# A two-helix minibinder on a Caenorhabditis angaria BAR domain

The surface covered by the binder was a long, largely hydrophobic stretch of helices, with polar side chains and short loops among them, on a BAR domain-containing protein from Caenorhabditis angaria. The 75-residue minibinder lay against it as two helices joined by a loop. All structures and binding outcomes here are predictions, with no measured affinities behind them.

Target sequence: MLSALSRDRVNKWLKKTPDLDDKVVEMSNEATTYHDQITKLVNAIQKQAKDCGSEKHPFGKAANGIRNYKDGMVTKSLAGKYDKMAEAMDKLMEANAEFGRKISSGCLSKCLSFRDVDCRDVDQQMKQLAKVCKDLESNRKKAEKDQNKNYLVDASLESLKKLTEDSLITLEKFNKASVVLLNATSSEYKKQLEAYNAEAAKIINF

Starting binder: RRDRRDRDRRDRRDRDRDRRFLRRFIGGLGKFFAKKLAKAFDYFDEDENPPVIILLMQEIFNNLGLVKELFKKFI

Folding the sequences together gives this model.
């Protein structure tokens, strides 16, 4: 996979090439933005889902701490309250873990698939385009020194035209699909968050 | 039969100790979620954040709210 620095280098080559359609540069910048947003989203959801399912979950630790205190020092008048509080904390942990599993299956897996396939395909297409841009510059320098090498410039310009057409198609599909993915992810996450909040409200209403 | 005054003093001390335990314990949960929220701001870019980052912060805020509501029930 291309890193963020690699994507920046590709975009710099595209901007340096006057023969390249400005629309490709605009759509490539847009695609870079979506790729960054999807990567940030994957990292954040992975961290959150891991935390939600952690054996070190603060609600589970809280339940254990309350039970340990209750066993040693709690007055009889408060024993029932401590039991209810510990039970609520365990149920909140379970509800939060379920939320983590649901955002993993409903949100994260789709974002990972898109990053691993769609983002990679765009990066490979843009890398090929940047290589042709680089080759064009190199061949122009050769042709400045030797007019018999002008055919290399012509071949590079033809390659640039063909890759530009393919890149516009690829970028348009990617940018549209990115918007759909980001909107669908937001909608699913919100649905699961609302479900968790509703369950949590029931758990603490005793 | 024990002196009623002695029993009342023990009961008051037990309730005060339990209240102090609960206050410290709820405070610890609050600190944990506040630290988690501060760490979540590392993902926050003031210029360009996907909407889900904001919803992710809402999950943390909601957990802080749950801690507060439980504290109210037991204090």
């Amino acid at each position: 996979m291309l890193s963020a620095l690699s994507r920046d280098r590709v975009n710099k080559w595209l901007k340096k090439t006057p023969d390249l359609d400005d629309k490709v540069v605009e759509m490539s910048n847009e695609a870079t933005t979506y790729h960054d947003q999807i990567t940030k989203l994957v990292n954040a959801i992975q961290k959150q889902a891991k935390d939600c399912g952690s054996e070190k979950h603060p609600f589970g630790k809280a339940a254990n701490g309350i039970r340990n205190y209750k066993d040693g020092m709690v007055t009889k008048s408060l024993a029932g309250k401590y039991d209810k509080m510990a039970e609520a904390m365990d149920k909140l942990m379970e509800a939060n873990a379920e939320f983590g599993r649901k955002i993993s299956s409903g949100c994260l897996s789709k974002c990972l698939s898109f990053r691993d396939v769609d983002c990679r395909d765009v990066d490979q297409q843009m890398k090929q385009l940047a290589k042709v841009c680089k080759d064009l510059e190199s061949n122009r320098k050769k042709a400045e020194k030797d007019q018999n090498k002008n055919y290399l410039v012509d071949a590079s310009l033809e390659s640039l035209k063909k890759l530009t057409e393919d890149s516009l198609i690829t970028l348009e599909k990617f940018n549209k699909a990115s918007v759909v993915l980001l909107n669908a992810t937001s909608s699913e996450y919100k649905k699961q968050l609302e479900a968790y909040n509703a369950e949590a409200a029931k758990i603490i209403n005793f | 039969r024990r002196d009623r005054r002695d029993r009342d003093r023990r009961d008051r001390r037990d309730r005060d100790r339990d209240r102090r335990f609960l206050r410290r314990f709820i405070g610890g949960l609050g600190k944990f979620f506040a630290k988690k929220l501060a760490k979540a701001f590392d993902y926050f870019d003031e210029d360009e954040n996907p909407p889900v980052i904001i919803l992710l912060m809402q999950e943390i805020f909601n957990n802080l709210g749950l801690v507060k509501e439980l504290f109210k029930k037991f204090i």

In each round, a script made substitutions in the incumbent, the best design up to that point, and the variant was compared with it.

## The middle of the second helix

Round 1 made N63Y. The binder's N63 had rested against target F59 and hydrogen-bonded to target Y196. The substitution was computed to be strongly unfavorable, and the starting design remained the incumbent. No reliable pose emerged, which suggested that these surroundings could not accommodate the larger ring.

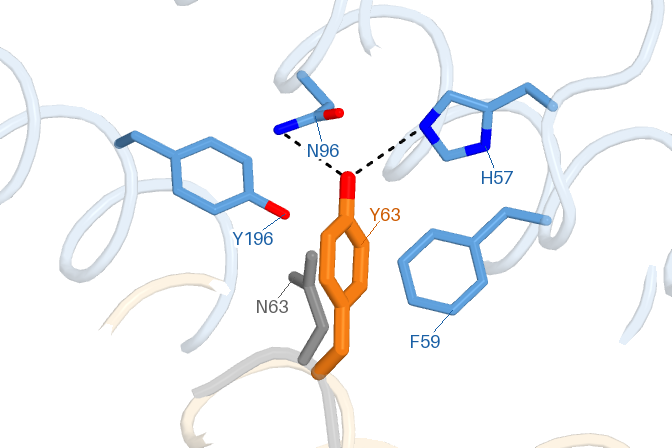
N63Y beside target H57, F59, N96 and Y196, with the old side chain in gray, the new one in orange and target residues in blue. Each close-up shows one of several predicted models, with close polar atoms joined by dashes; the text goes by what most predictions agree on, which may be fewer bonds.

Round 2 tried E59L, one turn away. The glutamate had hydrogen-bonded to target Q48 and N96 while lying against F99 and L193. This was predicted to be beneficial, and the variant became the incumbent. Leucine gave up those hydrogen bonds but packed against target Q48, F99, L193 and Y196. Burying a carboxylate among mostly nonpolar groups costs hydration, so a hydrocarbon side chain probably suited the site better.

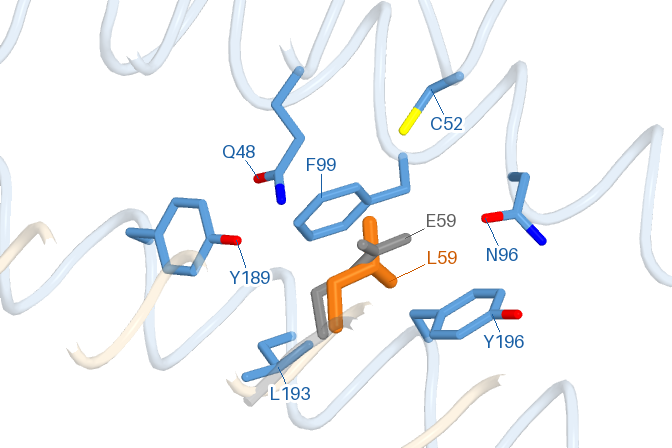
E59L among target Q48, N96, F99, L193 and Y196.

Round 3 returned to N63Y, now alongside binder L59. Here the asparagine had hydrogen-bonded to target N96 and Y196 and touched F59. This time the substitution was computed to be favorable and was carried forward. The tyrosine hydrogen-bonded to target H57 and N96 and packed against both, as well as F59 and Y196. Only E59L distinguished this variant from that of round 1. Removing the glutamate may have freed N96 for the tyrosine hydroxyl and made the site more hospitable to a ring.

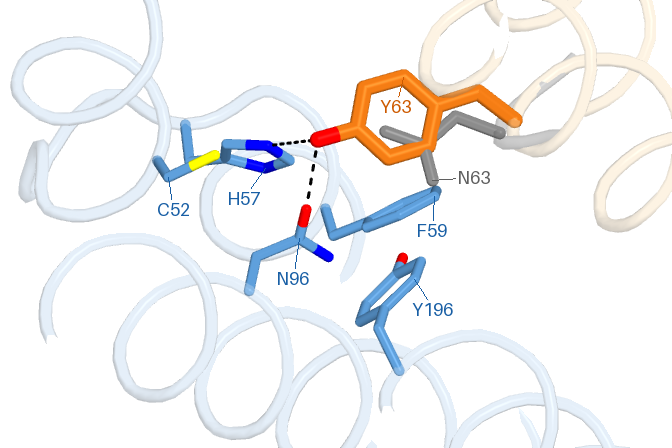
N63Y with target C52, H57, F59, N96 and Y196.

## The connecting loop and the flanking helices

Round 4 combined I26N+E48R. Binder I26, in the first helix, had packed against target M85, and E48, in the loop, had hydrogen-bonded through its backbone to target K40. The pair was predicted to be highly deleterious and was discarded. The binder could not be placed with confidence. A polar amide against methionine or a positive charge near lysine could each have been responsible.

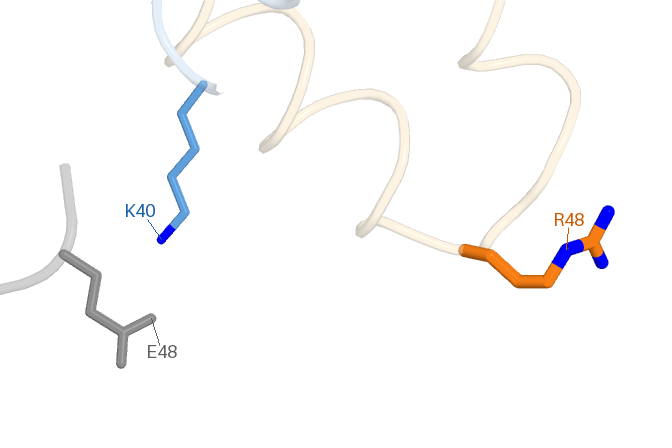
E48R near target K40, with the variant overlaid on the earlier design's pose.

In round 5, L56I+L70P altered the second helix. Binder L56 had contacted target A44, I45, Q48 and Y189, while L70 had contacted M85, M89 and I204. The result was computed to be very unfavorable, leaving the incumbent in place. The model gave no dependable complex. Proline lacks the amide hydrogen needed within a helix and was the likelier culprit, although isoleucine's different branching could also have contributed.

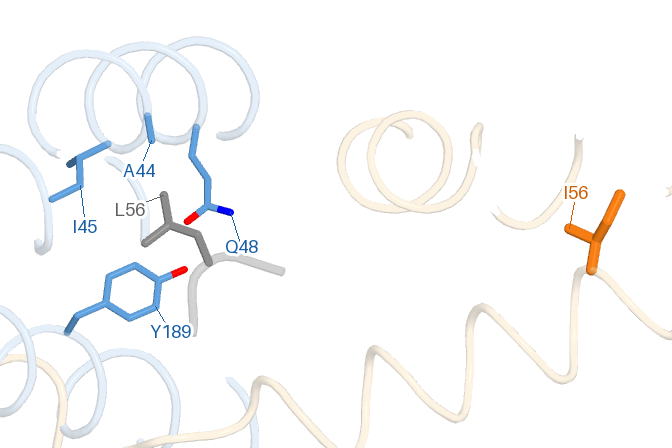
L56I beside target A44, I45, Q48 and Y189, with the variant superimposed on the earlier design's pose.

Round 6 made F74T at the end of that helix, where the phenylalanine had packed against target K81, M85 and F206 and made a backbone hydrogen bond to K81. It was predicted to be deleterious, though less severely, and was dropped. Threonine kept no consistent contact with the target, presumably being too short and polar to cover this patch.

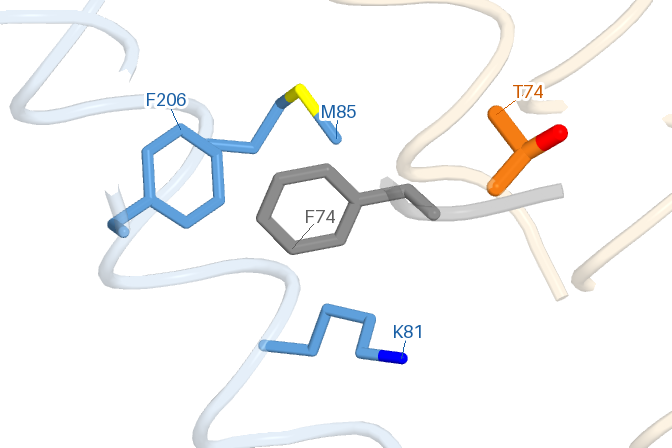
F74T with target K81, M85 and F206.

Round 7 paired L55F+N62S. Binder L55 had lain against target S186 and Y189, and N62 had hydrogen-bonded to target N197. Together they were computed to be favorable, and both entered the incumbent. Phenylalanine retained the leucine's partners and also reached target L41, while serine preserved the bond to N197. Farther along, binder L66 gained contact with target Y196, and L70 with F206. Fuller packing by the ring was a plausible reason, but neither substitution was tested alone.

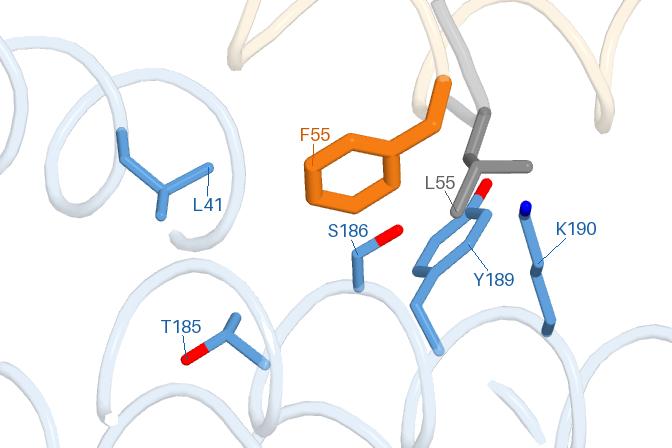
L55F among target L41, T185, S186, Y189 and K190.

Round 8 introduced R19L+V52G. Binder R19 had only grazed target L78, whereas V52 had packed against target Q37 and L182. The combination was predicted to be neutral and was not retained. The new leucine settled against L78, and the glycine merely brushed target L41, A44 and Q48. A gain at one site may have offset a loss at the other, or both may have mattered little.

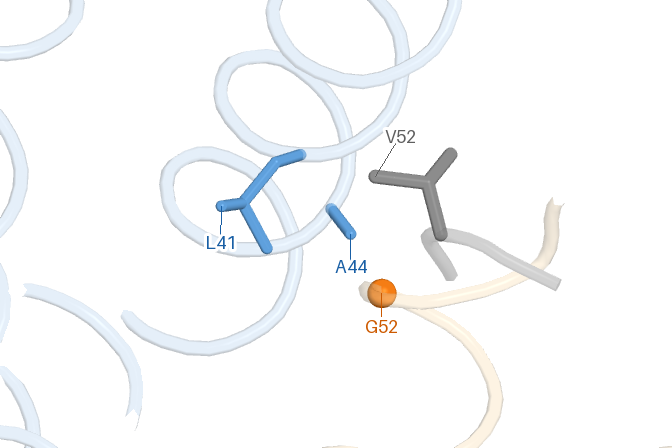
V52G near target L41 and A44, with the old binder overlaid on the new pose.

## The first helix near the target's loop

Round 9 tested D18E. The binder's aspartate had hydrogen-bonded to target Y69 and T75 and to the loop backbone at V74 and T75. It had also packed against M73, with its own backbone bonding to target Y82. Although it preserved the charge, the substitution was computed to be strongly unfavorable and was rejected. Glutamate kept some of this network but lost the bonds to Y69 and the T75 backbone, and binder L22 lost contact with target I66, K81 and M85. The extra methylene probably overshot a closely spaced set of donors and disturbed the neighboring packing.

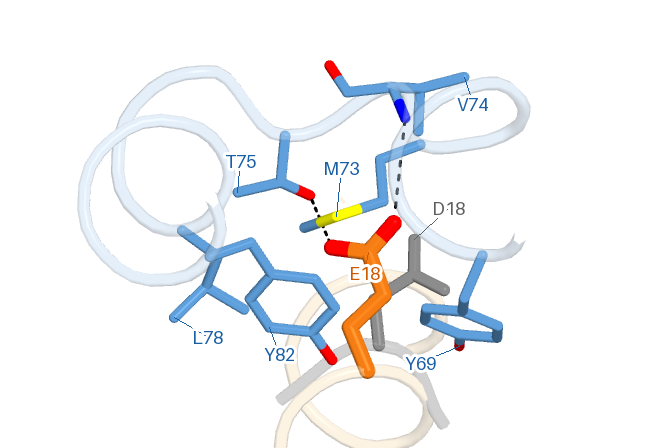
D18E with target Y69, M73, V74, T75, L78 and Y82.

Round 10 brought F21Y+I26A. Binder F21 had sat against target Y69 and Y82, and I26 against M85. A large deleterious effect was predicted, so the incumbent stood. No trustworthy pose was found. The added hydroxyl may have lacked room or a partner, or alanine may have left M85 uncovered. Round 4 had also replaced I26, but it too carried a second substitution, so the blame remained unassigned.

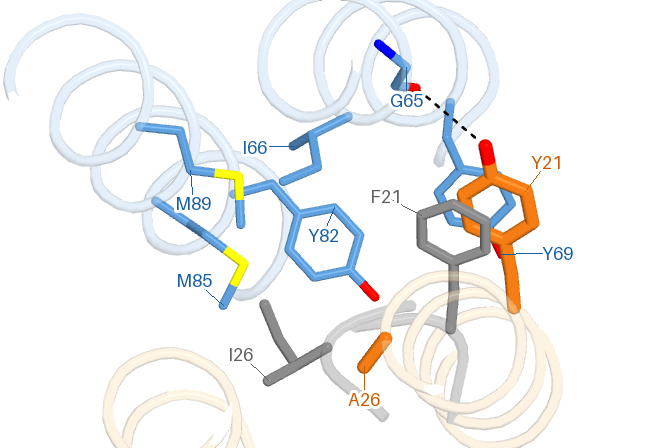
F21Y+I26A with target I66, Y69, Y82 and M85.

Round 11 joined D18E+D45R, changing the aspartate bonded to target Y69, V74 and T75 and another that had no lasting target contact. This variant was computed to be markedly unfavorable and was set aside. Binder R45 found no steady partner either. E18 packed against target Y69, M73, L78 and Y82, but its side chain made no hydrogen bonds. Given round 9, D18E seemed sufficient to explain the result.

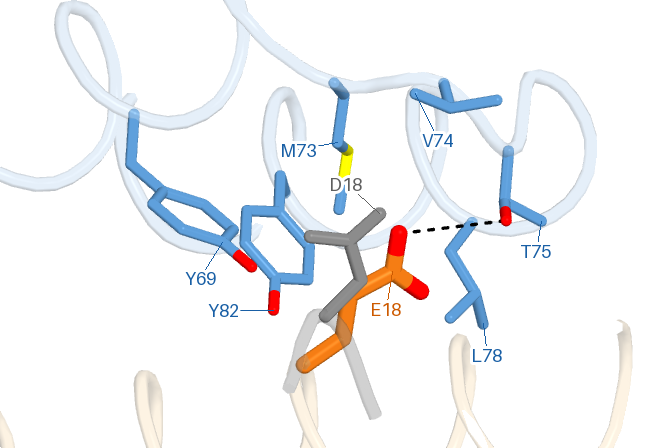
D18E beside target Y69, M73, T75, L78 and Y82.

Round 12 used D18E+I75F, pairing the same substitution at the target's loop with one at the binder's C-terminus, where I75 had made no consistent contact. The pair was predicted to be severely deleterious and was not kept. Binder F75 remained unengaged, and E18 touched only target L78. Every variant with glutamate here had lost the bond to Y69, supporting the inference that side-chain length mattered.

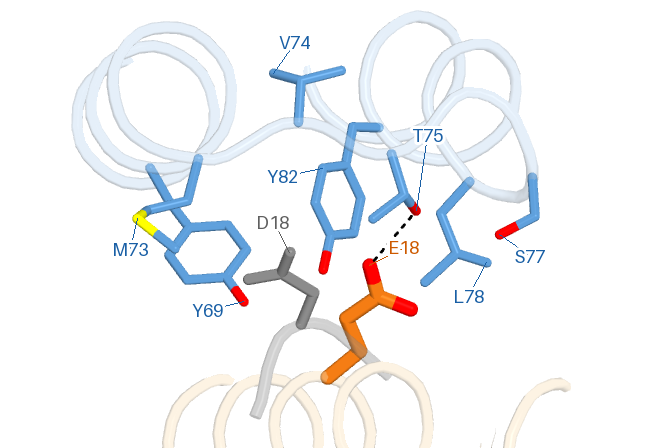
D18E with target Y69, V74, T75, S77, L78 and Y82.

## The hydrophobic face and its margins

Round 13 made F71K at a position in the second helix that had no regular contact with the target. It was predicted to be neutral, and the incumbent was unchanged. Lysine also stayed clear of the target, which probably explained why so large a chemical change was tolerated.

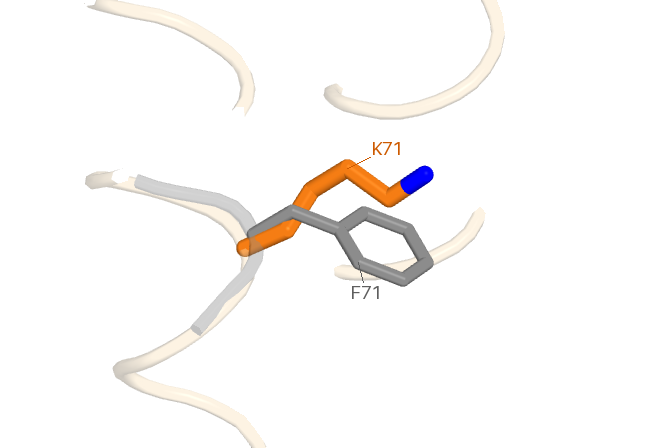
F71K, with no target residue near enough to be drawn.

Round 14 combined L66M+L70E on adjacent turns. Binder L66 had packed against target Y196, A200 and I204, and L70 against M85, I204 and F206. These substitutions were computed to be highly unfavorable and went no further. The complex could not be modelled confidently. A carboxylate in that nonpolar patch seemed more disruptive than a methionine, but as in round 5, the substitution at position 70 was not isolated.

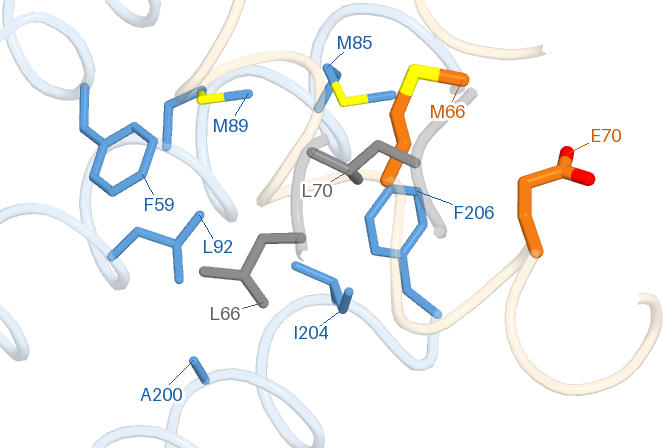
L66M+L70E near target M85, M89, A200, I204 and F206, with the variant placed on the earlier design's pose.

Round 15 tried L22I, where the binder's leucine had reached target I66, K81, Y82 and M85. The exchange was predicted to be deleterious, and leucine stayed. Isoleucine held on to I66 and Y82 but missed K81 and M85, while binder D18 lost its bond to the target V74 backbone. Branching closer to the main chain apparently fitted less well, despite the similar size and hydrophobicity.

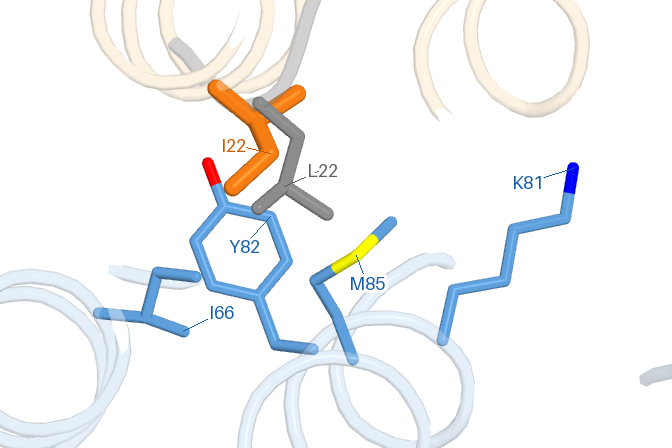
L22I among target I66, K81, Y82 and M85.

Round 16 made F32Y, at a binder ring that had rested on target P58. The outcome was predicted to be neutral, so the incumbent was kept. Tyrosine packed against P58 as well and added no hydrogen bond to the target, suggesting that the ring alone supplied the contact.

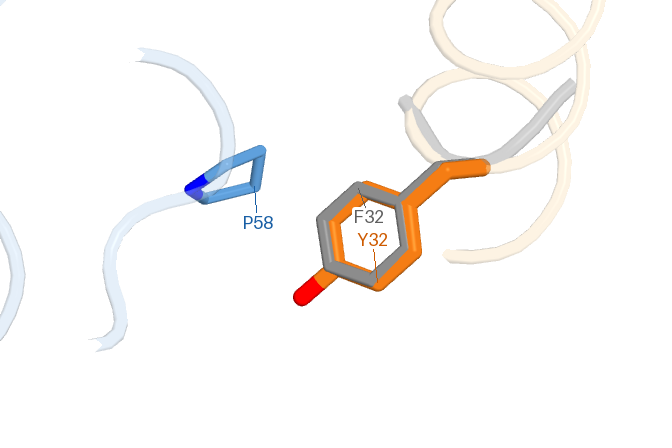
F32Y against target P58.

## The resulting interface

The best design was the incumbent from round 7, carrying L55F+E59L+N62S+N63Y. It was computed to be far more favorable than the starting binder, with a confidently modelled interface.

Final binder: RRDRRDRDRRDRRDRDRDRRFLRRFIGGLGKFFAKKLAKAFDYFDEDENPPVIIFLMQLIFSYLGLVKELFKKFI

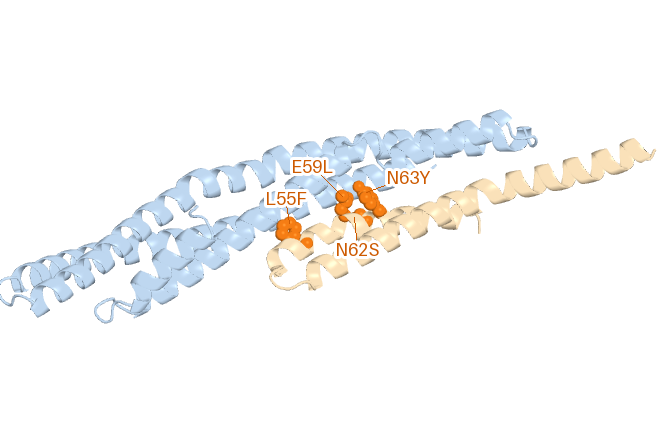
The final complex, with the target in pale blue, the binder in pale orange and side chains that differ from the start as orange spheres.

Along the binder's second helix, the predictions favored leucine over glutamate at 59, facing target F99 and Y196. With that leucine present, they favored tyrosine at 63, which combined aromatic packing with hydrogen bonds to target H57 and N96. Phenylalanine at 55, against target L41 and Y189, and serine at 62, bonded to N197, were supported as a pair. Position 74 preferred a large nonpolar side chain over threonine beside target K81 and M85.

On the first helix, the predictions favored exact shapes: a short aspartate at 18 for target Y69 and the V74–T75 loop, and leucine at 22 for target I66, Y82 and M85. Binder F21, I26, L56, L66 and L70 also looked worth preserving, though that evidence came only from paired substitutions. Position 32 accepted either aromatic ring tried, and 71 tolerated lysine. Overall, the predictions argued against charges on the nonpolar contact face, proline within the second helix, and treating similar side chains as interchangeable at closely fitted sites.